# Side-chain requirements of a minibinder against an IS200-like transposase

An exposed β-strand edge poses a double chemical problem. Its backbone amides and carbonyls need hydrogen-bond partners in the proper register, while the adjoining sheet mixes aromatic, aliphatic and charged side chains that a binder must cover without stranding polar groups away from water. The target here, a Transposase IS200 like protein from Planctomycetia, presents such a site. All structures and binding outcomes described here are computational predictions, and none has been measured experimentally.

Target sequence: MPRPPRADEAGGLYHALNRANMRAEIFRKPEDYEAFERILAEGLELCEVELYSYQLMPNHYHLVLRPLADGEMSRFMGWVGGTHTMRRG

Starting minibinder, 64 residues: MKFEEEFPNGSRAVYFIRDDPREFKKLMKEIIKDMEKEESKEEVENFKKAFKPVDKKLNELINQ

A model of the two together, with the target as the first chain:
Amino acid sequence: MPRPPRADEAGGLYHALNRANMRAEIFRKPEDYEAFERILAEGLELCEVELYSYQLMPNHYHLVLRPLADGEMSRFMGWVGGTHTMRRG
Amino acid sequence: MKFEEEFPNGSRAVYFIRDDPREFKKLMKEIIKDMEKEESKEEVENFKKAFKPVDKKLNELINQ
Repeated sequence: MPRPPRADEAGGLYHALNRANMRAEIFRKPEDYEAFERILAEGLELCEVELYSYQLMPNHYHLVLRPLADGEMSRFMGWVGGTHTMRRG
Repeated sequence: MKFEEEFPNGSRAVYFIRDDPREFKKLMKEIIKDMEKEESKEEVENFKKAFKPVDKKLNELINQ
């Protein structure tokens, strides 16, 4: 019997949105965008996901991803969000 | 295939078109619908404008 797809299931193509709870700007300078892009690159080396697009806006971001193994989407998003918060200062 | 765009307000968009352009186009339309629910009309229009060159390329790939 087929199982319904999960957001975190391997092979699916998923849209992820991150919006700050306070709607504060999270990217103000070119350096902020470049730092986030480095975090994405690091996450792609640590997790089995494919990145199809990213849109970085001053107060939020969108990612389009394909996890290559079950659970890798959640793992990647946790890494990116946690690392970004830690490095923002 | 990679598309990069940078906007006057500092926003950046990067797209890696590699598999099925029809599936990618469909997902991008879903993103725009999500933005229409929670973003200002101005922000949605700016994103749509930025997406036009990518959408044009996707249509070319679909029609080949």

In the starting model, the binder's second strand pairs with the target strand running from Tyr52 to Leu56. The binder's first helix crosses target Leu13, His15, His62 and Val64, and its second helix reaches target Gln55 and Met57. All mutations are in the binder, and each variant is compared with its parent, the best design up to that point.

## The paired strand and the sheet beside it

Asn9Phe has a negative predicted effect. The loop residue Asn9 only grazes target Tyr33 and Pro58, and with phenylalanine in its place the binder cannot be positioned reliably. Such marginal contacts do not explain the result, although asparagine may suit the turn leading into the strand better than a bulky aromatic residue does.

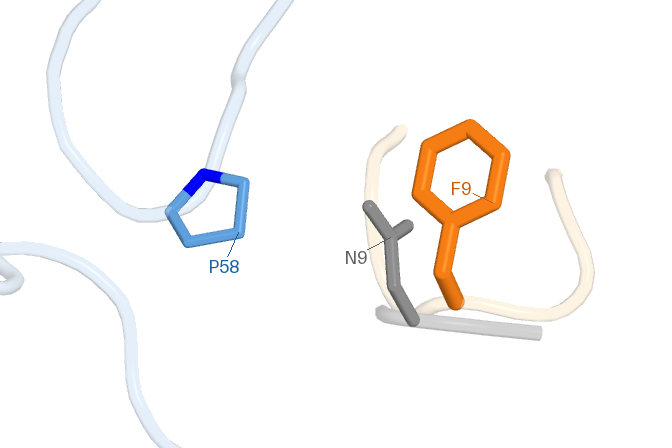
Asn9Phe is shown near target Pro58, with the old side chain in gray, the new one in orange and the target in blue. Each close-up shows one of several predicted models, with close polar atoms joined by dashes; the text counts only contacts that most of the models share.

The Ile31Arg variant underperforms in silico by a wide margin. In the parent, Ile31 projects from the first helix onto target His15 and His62, whereas the variant has no dependable docked arrangement. A long, positively charged side chain is probably hard to accommodate where the helix covers these rings.

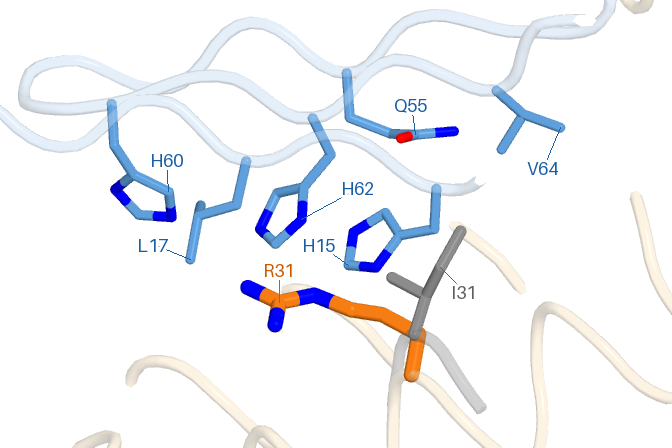
Ile31Arg is overlaid on the parent's pose, among target His15, Leu17, Gln55, His60, His62 and Val64.

For Gly10Val combined with Glu39Leu, the predicted effect is strongly negative. The backbone of Gly10 originally hydrogen-bonds to target Tyr33, while the loop residue Glu39 forms a salt bridge with target Arg19 and a hydrogen bond with target His60. The variant's placement is uncertain. Valine may crowd the start of the strand, and leucine cannot reproduce the carboxylate's polar interactions, but the two effects are not separated.

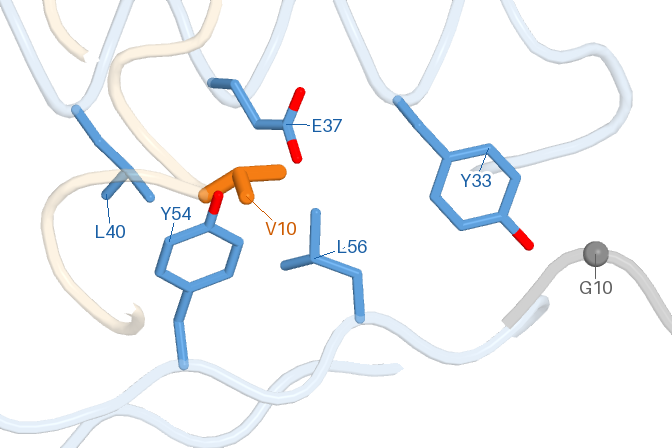
Gly10Val is overlaid on the parent's pose, with target Tyr33, Glu37, Leu40, Tyr54 and Leu56.

The Tyr15Phe variant greatly outperforms the starting design in silico and becomes the parent. Both rings rest against target Ser53 from the paired strand, so the chemical difference is only a hydroxyl. Elsewhere, binder Asp20 gains a salt bridge to target Arg66 and binder Glu43 meets target Met57, while binder Arg12 loses its salt bridge to target Glu34. The unchanged local contact does not account for the gain. One possibility is that removing a poorly satisfied hydroxyl lets the binder settle more favorably against the sheet.

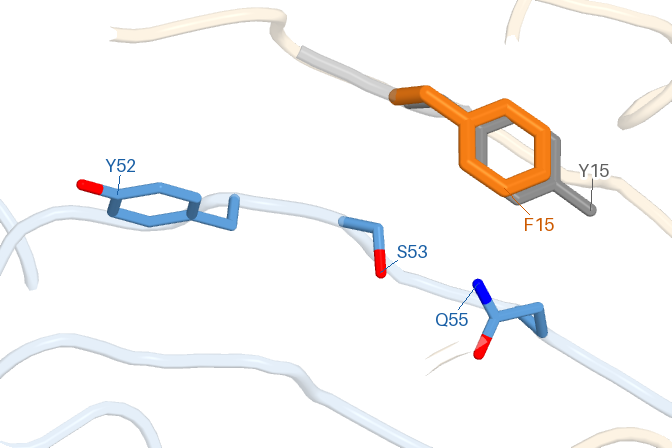
Tyr15Phe is shown with target Tyr52, Ser53 and Gln55.

## The helical face

Introducing Phe24Arg and Phe47Tyr together has a large negative predicted effect. Phe24, in the first helix, occupies a mostly nonpolar patch formed by target Leu13, Tyr52, Ser53 and Val64, and Phe47, in the second, lies against target Gln55. No trustworthy complex emerges for the variant. Burial of arginine's charge is a plausible cause, though the added hydroxyl at position 47 may also contribute.

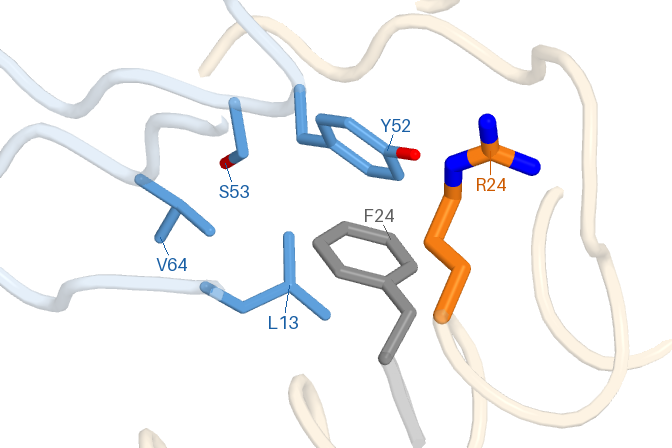
Phe24Arg is shown with target Leu13, Tyr52, Ser53 and Val64.

Phe24Tyr is essentially neutral in silico, and the parent keeps phenylalanine. Tyrosine stays against target Tyr52 and adds a hydrogen bond to its backbone, but gives up the contacts with target Leu13, Ser53 and Val64. The polar gain appears to offset the lost packing.

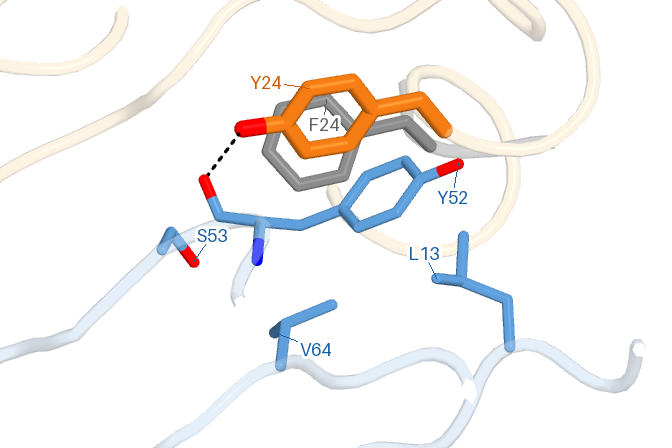
Phe24Tyr is shown beside target Leu13, Tyr52, Ser53 and Val64.

With Ile31Asn, the design underperforms its parent in silico. Asparagine retains isoleucine's contact with target His15, reaches target Val64 and hydrogen-bonds to target His62. New contacts also appear farther away, including a salt bridge from binder Arg18 to target Glu50. However, Arg18 loses its hydrogen bond to the target Leu51 backbone, binder Phe16 loses its packing against target Tyr52, and binder Asp20 no longer pairs with target Arg66. These losses, with the cost of desolvating an amide, may outweigh the additions.

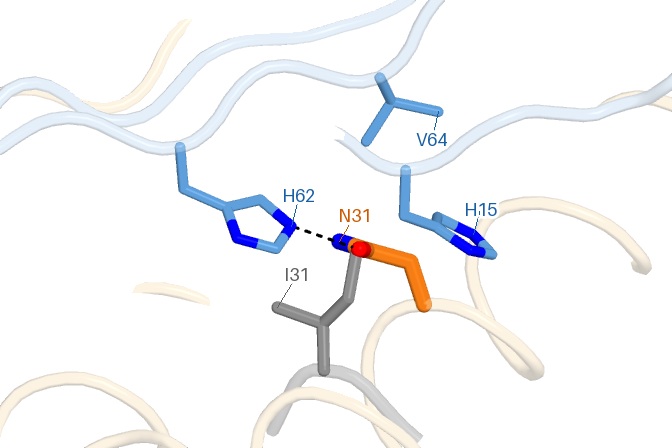
Ile31Asn is shown with target His15, His62 and Val64.

## The ends of the paired strand

The predicted effect of Phe16Leu is negative. Phe16 spans target Leu51, Tyr52 and Tyr54, and its backbone hydrogen-bonds to that of Tyr52. Leucine preserves all of this except the contact with Tyr54, which suggests that the reach of the aromatic ring matters even when strand pairing is intact.

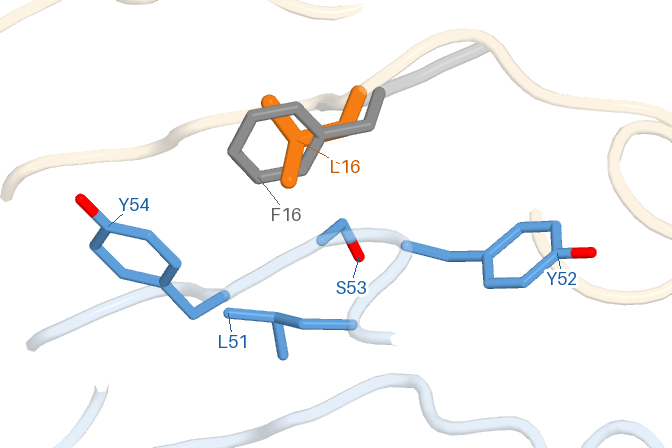
Phe16Leu is shown along target Leu51, Tyr52, Ser53 and Tyr54.

Ser11Ile leaves predicted performance about level and is not carried forward. Serine only skirts target Tyr33, Leu56, Met57 and Pro58, whereas isoleucine makes a definite nonpolar contact with Met57, and the binder shifts. Hydrogen bonds appear from the binder Val14 backbone to target Ser53 and from binder Asp19 to target Tyr52, but binder Asp20 and Glu23 both lose their salt bridges to target Arg66. The shift seems to exchange one set of interactions for another of similar value.

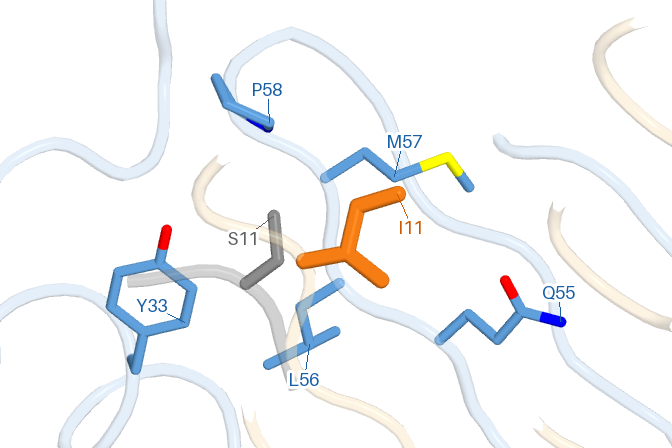
Ser11Ile is shown with target Tyr33, Gln55, Leu56, Met57 and Pro58.

Pairing Phe16Leu with Glu43Val gives a variant that underperforms severely in silico. Leu16 again misses target Tyr54, and in the second helix Val43 makes no persistent target contact where glutamate lay against target Met57. A hydrogen bond gained between binder Asp19 and target Tyr52 does not compensate. The decline exceeds that of Phe16Leu alone, implying an added cost from valine, perhaps because it is short and poorly suited to helices.

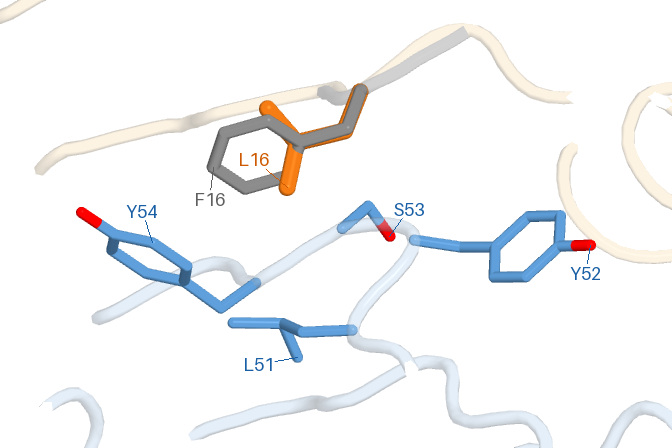
The Phe16Leu mutation of the double variant is shown with target Leu51, Tyr52, Ser53 and Tyr54.

Gly10Ile together with Glu23Leu has a strongly negative predicted effect. In the parent, Gly10 lightly contacts target Tyr33, and Glu23 of the first helix lies along target Leu13 while forming a salt bridge with target Arg66. The variant's binding mode is unresolved. Either the lost charge or crowding at position 10 could be responsible. Crowding would also fit the Gly10Val variant, but neither glycine substitution is tested alone.

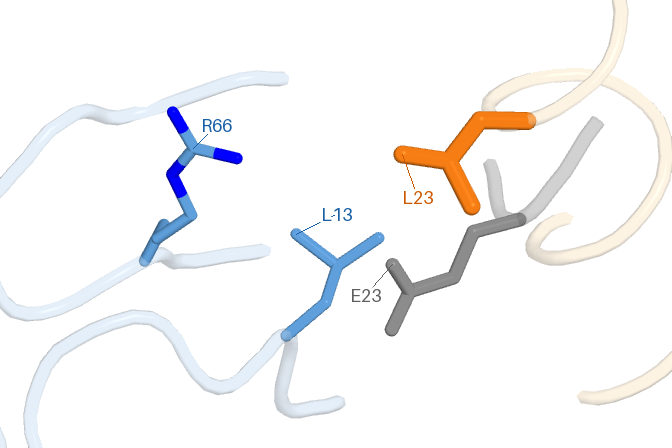
Glu23Leu is shown with target Leu13 and Arg66.

## The strand center and the surface around target Met57

The combination of Ile31Met and Glu39Gln is about neutral in silico and is not retained. Methionine keeps isoleucine's contact with target His15, consistent with a preference for nonpolar residues at position 31. Glutamine stays against target Met57 and hydrogen-bonds to target His62 in place of His60, so a negative charge at position 39 seems dispensable in this setting.

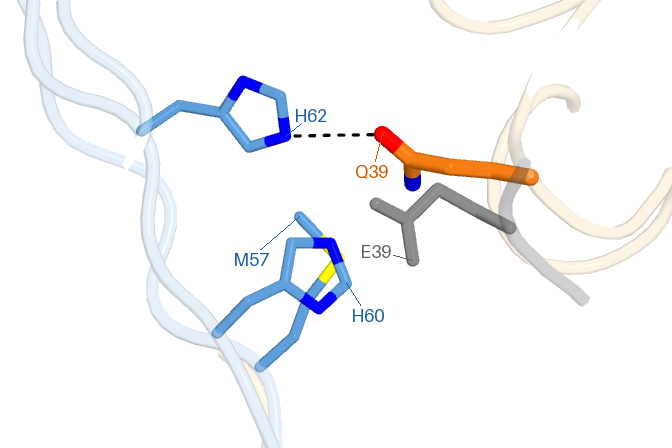
Glu39Gln is shown with target Met57, His60 and His62.

For Ala13Phe with Glu43Gln, the predicted effect is positive, and both mutations pass into the new parent. Ala13 scarcely reaches target Tyr54 and Gln55, whereas phenylalanine extends from the strand over target Gln55 and Met57. Gln43 preserves glutamate's contact with Met57 without the charge. The binder Val14 backbone also gains a hydrogen bond to target Ser53, as binder Phe15 loosens its contact with that serine. This comparison alone cannot divide the credit between the mutations.

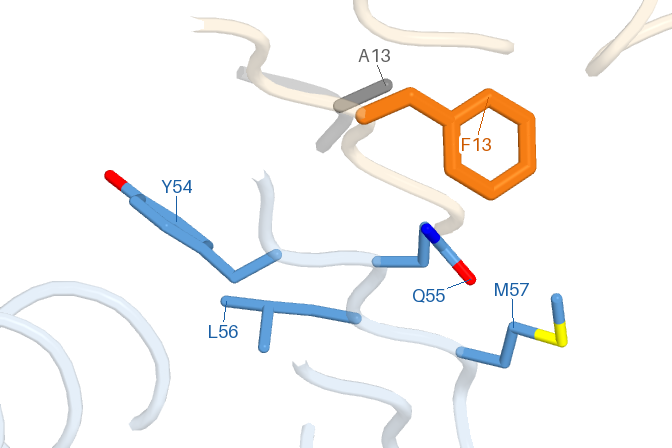
Ala13Phe is shown with target Tyr54, Gln55, Leu56 and Met57.

The reversion Phe13Ala makes little predicted difference, so the parent keeps Phe13. Alanine gives up the ring's packing against target Gln55 and Met57, and binder Met28 loses contact with target Val64. Because this variant still carries Gln43, the preceding gain probably owes more to Glu43Gln than to the ring. Contacts alone do not show why, but a neutral amide may be easier than a carboxylate to place beside methionine.

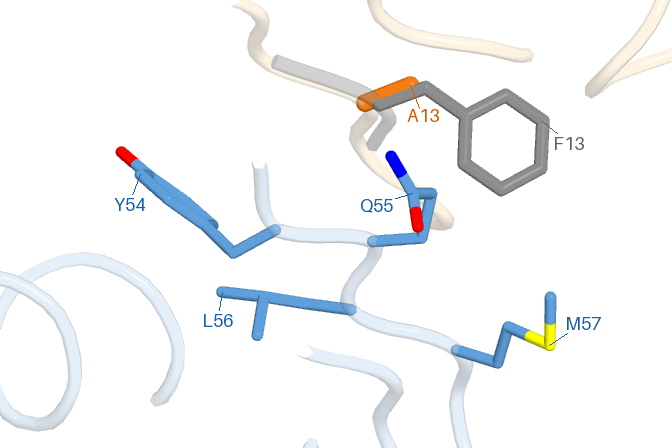
Phe13Ala is shown beside target Tyr54, Gln55, Leu56 and Met57.

A variant carrying Val14Gln and Phe15Ile underperforms in silico by a large margin. In the parent, Val14 pairs with target Tyr54 through the backbone and rests against that residue, while Phe15 only brushes target Tyr52 and Ser53. In the variant the binder relocates: Gln14 pairs with the backbone of target Leu17 and touches target Arg19, and Ile15 meets target Tyr14 and Met73. Binder Gly10, Phe13 and Phe16 lose their respective contacts with target Tyr33, Met57 and Tyr54. Together, these central side chains appear to help determine where the strand docks.

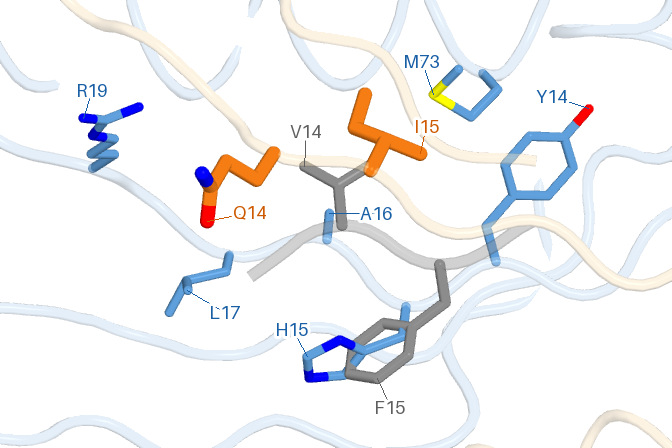
Val14Gln and Phe15Ile are shown with the parent overlaid on the variant's pose, near target Tyr14, His15, Ala16, Leu17, Arg19 and Met73.

When Phe13Leu accompanies Glu39Tyr, the predicted effect is sharply negative. Leu13 keeps the contact with target Gln55 but not Met57. Tyr39 lies against target Leu17 and His62 and still hydrogen-bonds to the latter, but it lacks glutamate's interactions with target Arg19, Met57 and His60. Binder Gln43 also leaves Met57. Since position 13 tolerates alanine, the bulky tyrosine is the likelier cause, although it is not tested separately.

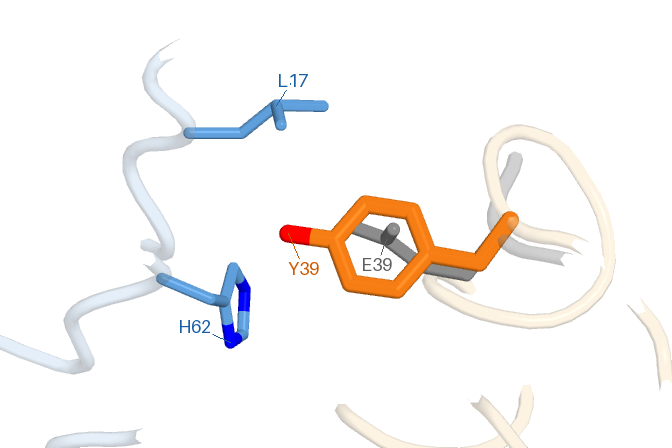
Glu39Tyr is shown with the parent overlaid on the variant's pose, beside target Leu17 and His62.

## The interface as a whole

The best design carries Ala13Phe, Tyr15Phe and Glu43Gln. It far outperforms the starting design in silico, and its interface is predicted with confidence.

Final sequence: MKFEEEFPNGSRFVFFIRDDPREFKKLMKEIIKDMEKEESKEQVENFKKAFKPVDKKLNELINQ

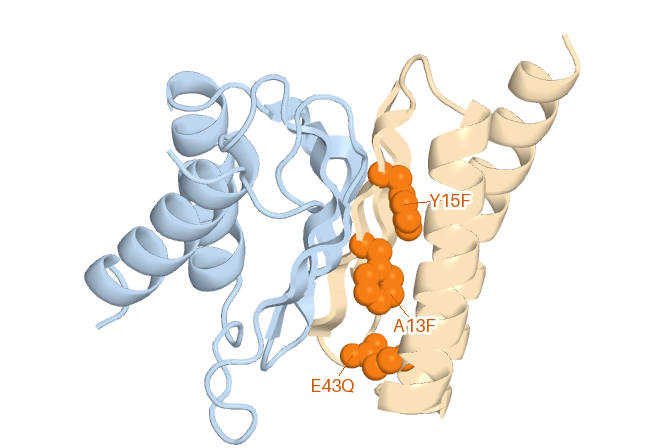
The whole final complex is shown with the target in pale blue, the binder in pale orange and the side chains that differ from the start as orange spheres.

The predictions favor a binder strand whose positions 12, 14 and 16 pair with the backbone of target Leu56, Tyr54 and Tyr52, respectively. Val14 and Phe16 supply nonpolar cover for target Tyr54, and Arg12, which is never varied, forms a salt bridge with target Glu37. Phenylalanine in place of tyrosine at binder position 15 gives the clearest gain from a single mutation, even though it makes little target contact in the final model.

On the binder's helices, the favored residues are an aromatic at 24, a nonpolar side chain such as isoleucine or methionine at 31, and probably glutamine at 43 beside target Met57. At the rim, binder Asp20 and Glu23 complement target Arg66, and position 39 accepts glutamate or glutamine near target His60 and His62. Binder positions 11 and 13 are comparatively permissive, and added packing there brings no clear benefit by itself.

The predictions disfavor arginine or asparagine at binder position 31, leucine at 16 and phenylalanine at 9. Combined mutations also argue, less directly, against β-branched residues at 10, arginine at 24, leucine or tyrosine at 39, valine at 43, and replacing Val14 and Phe15 together.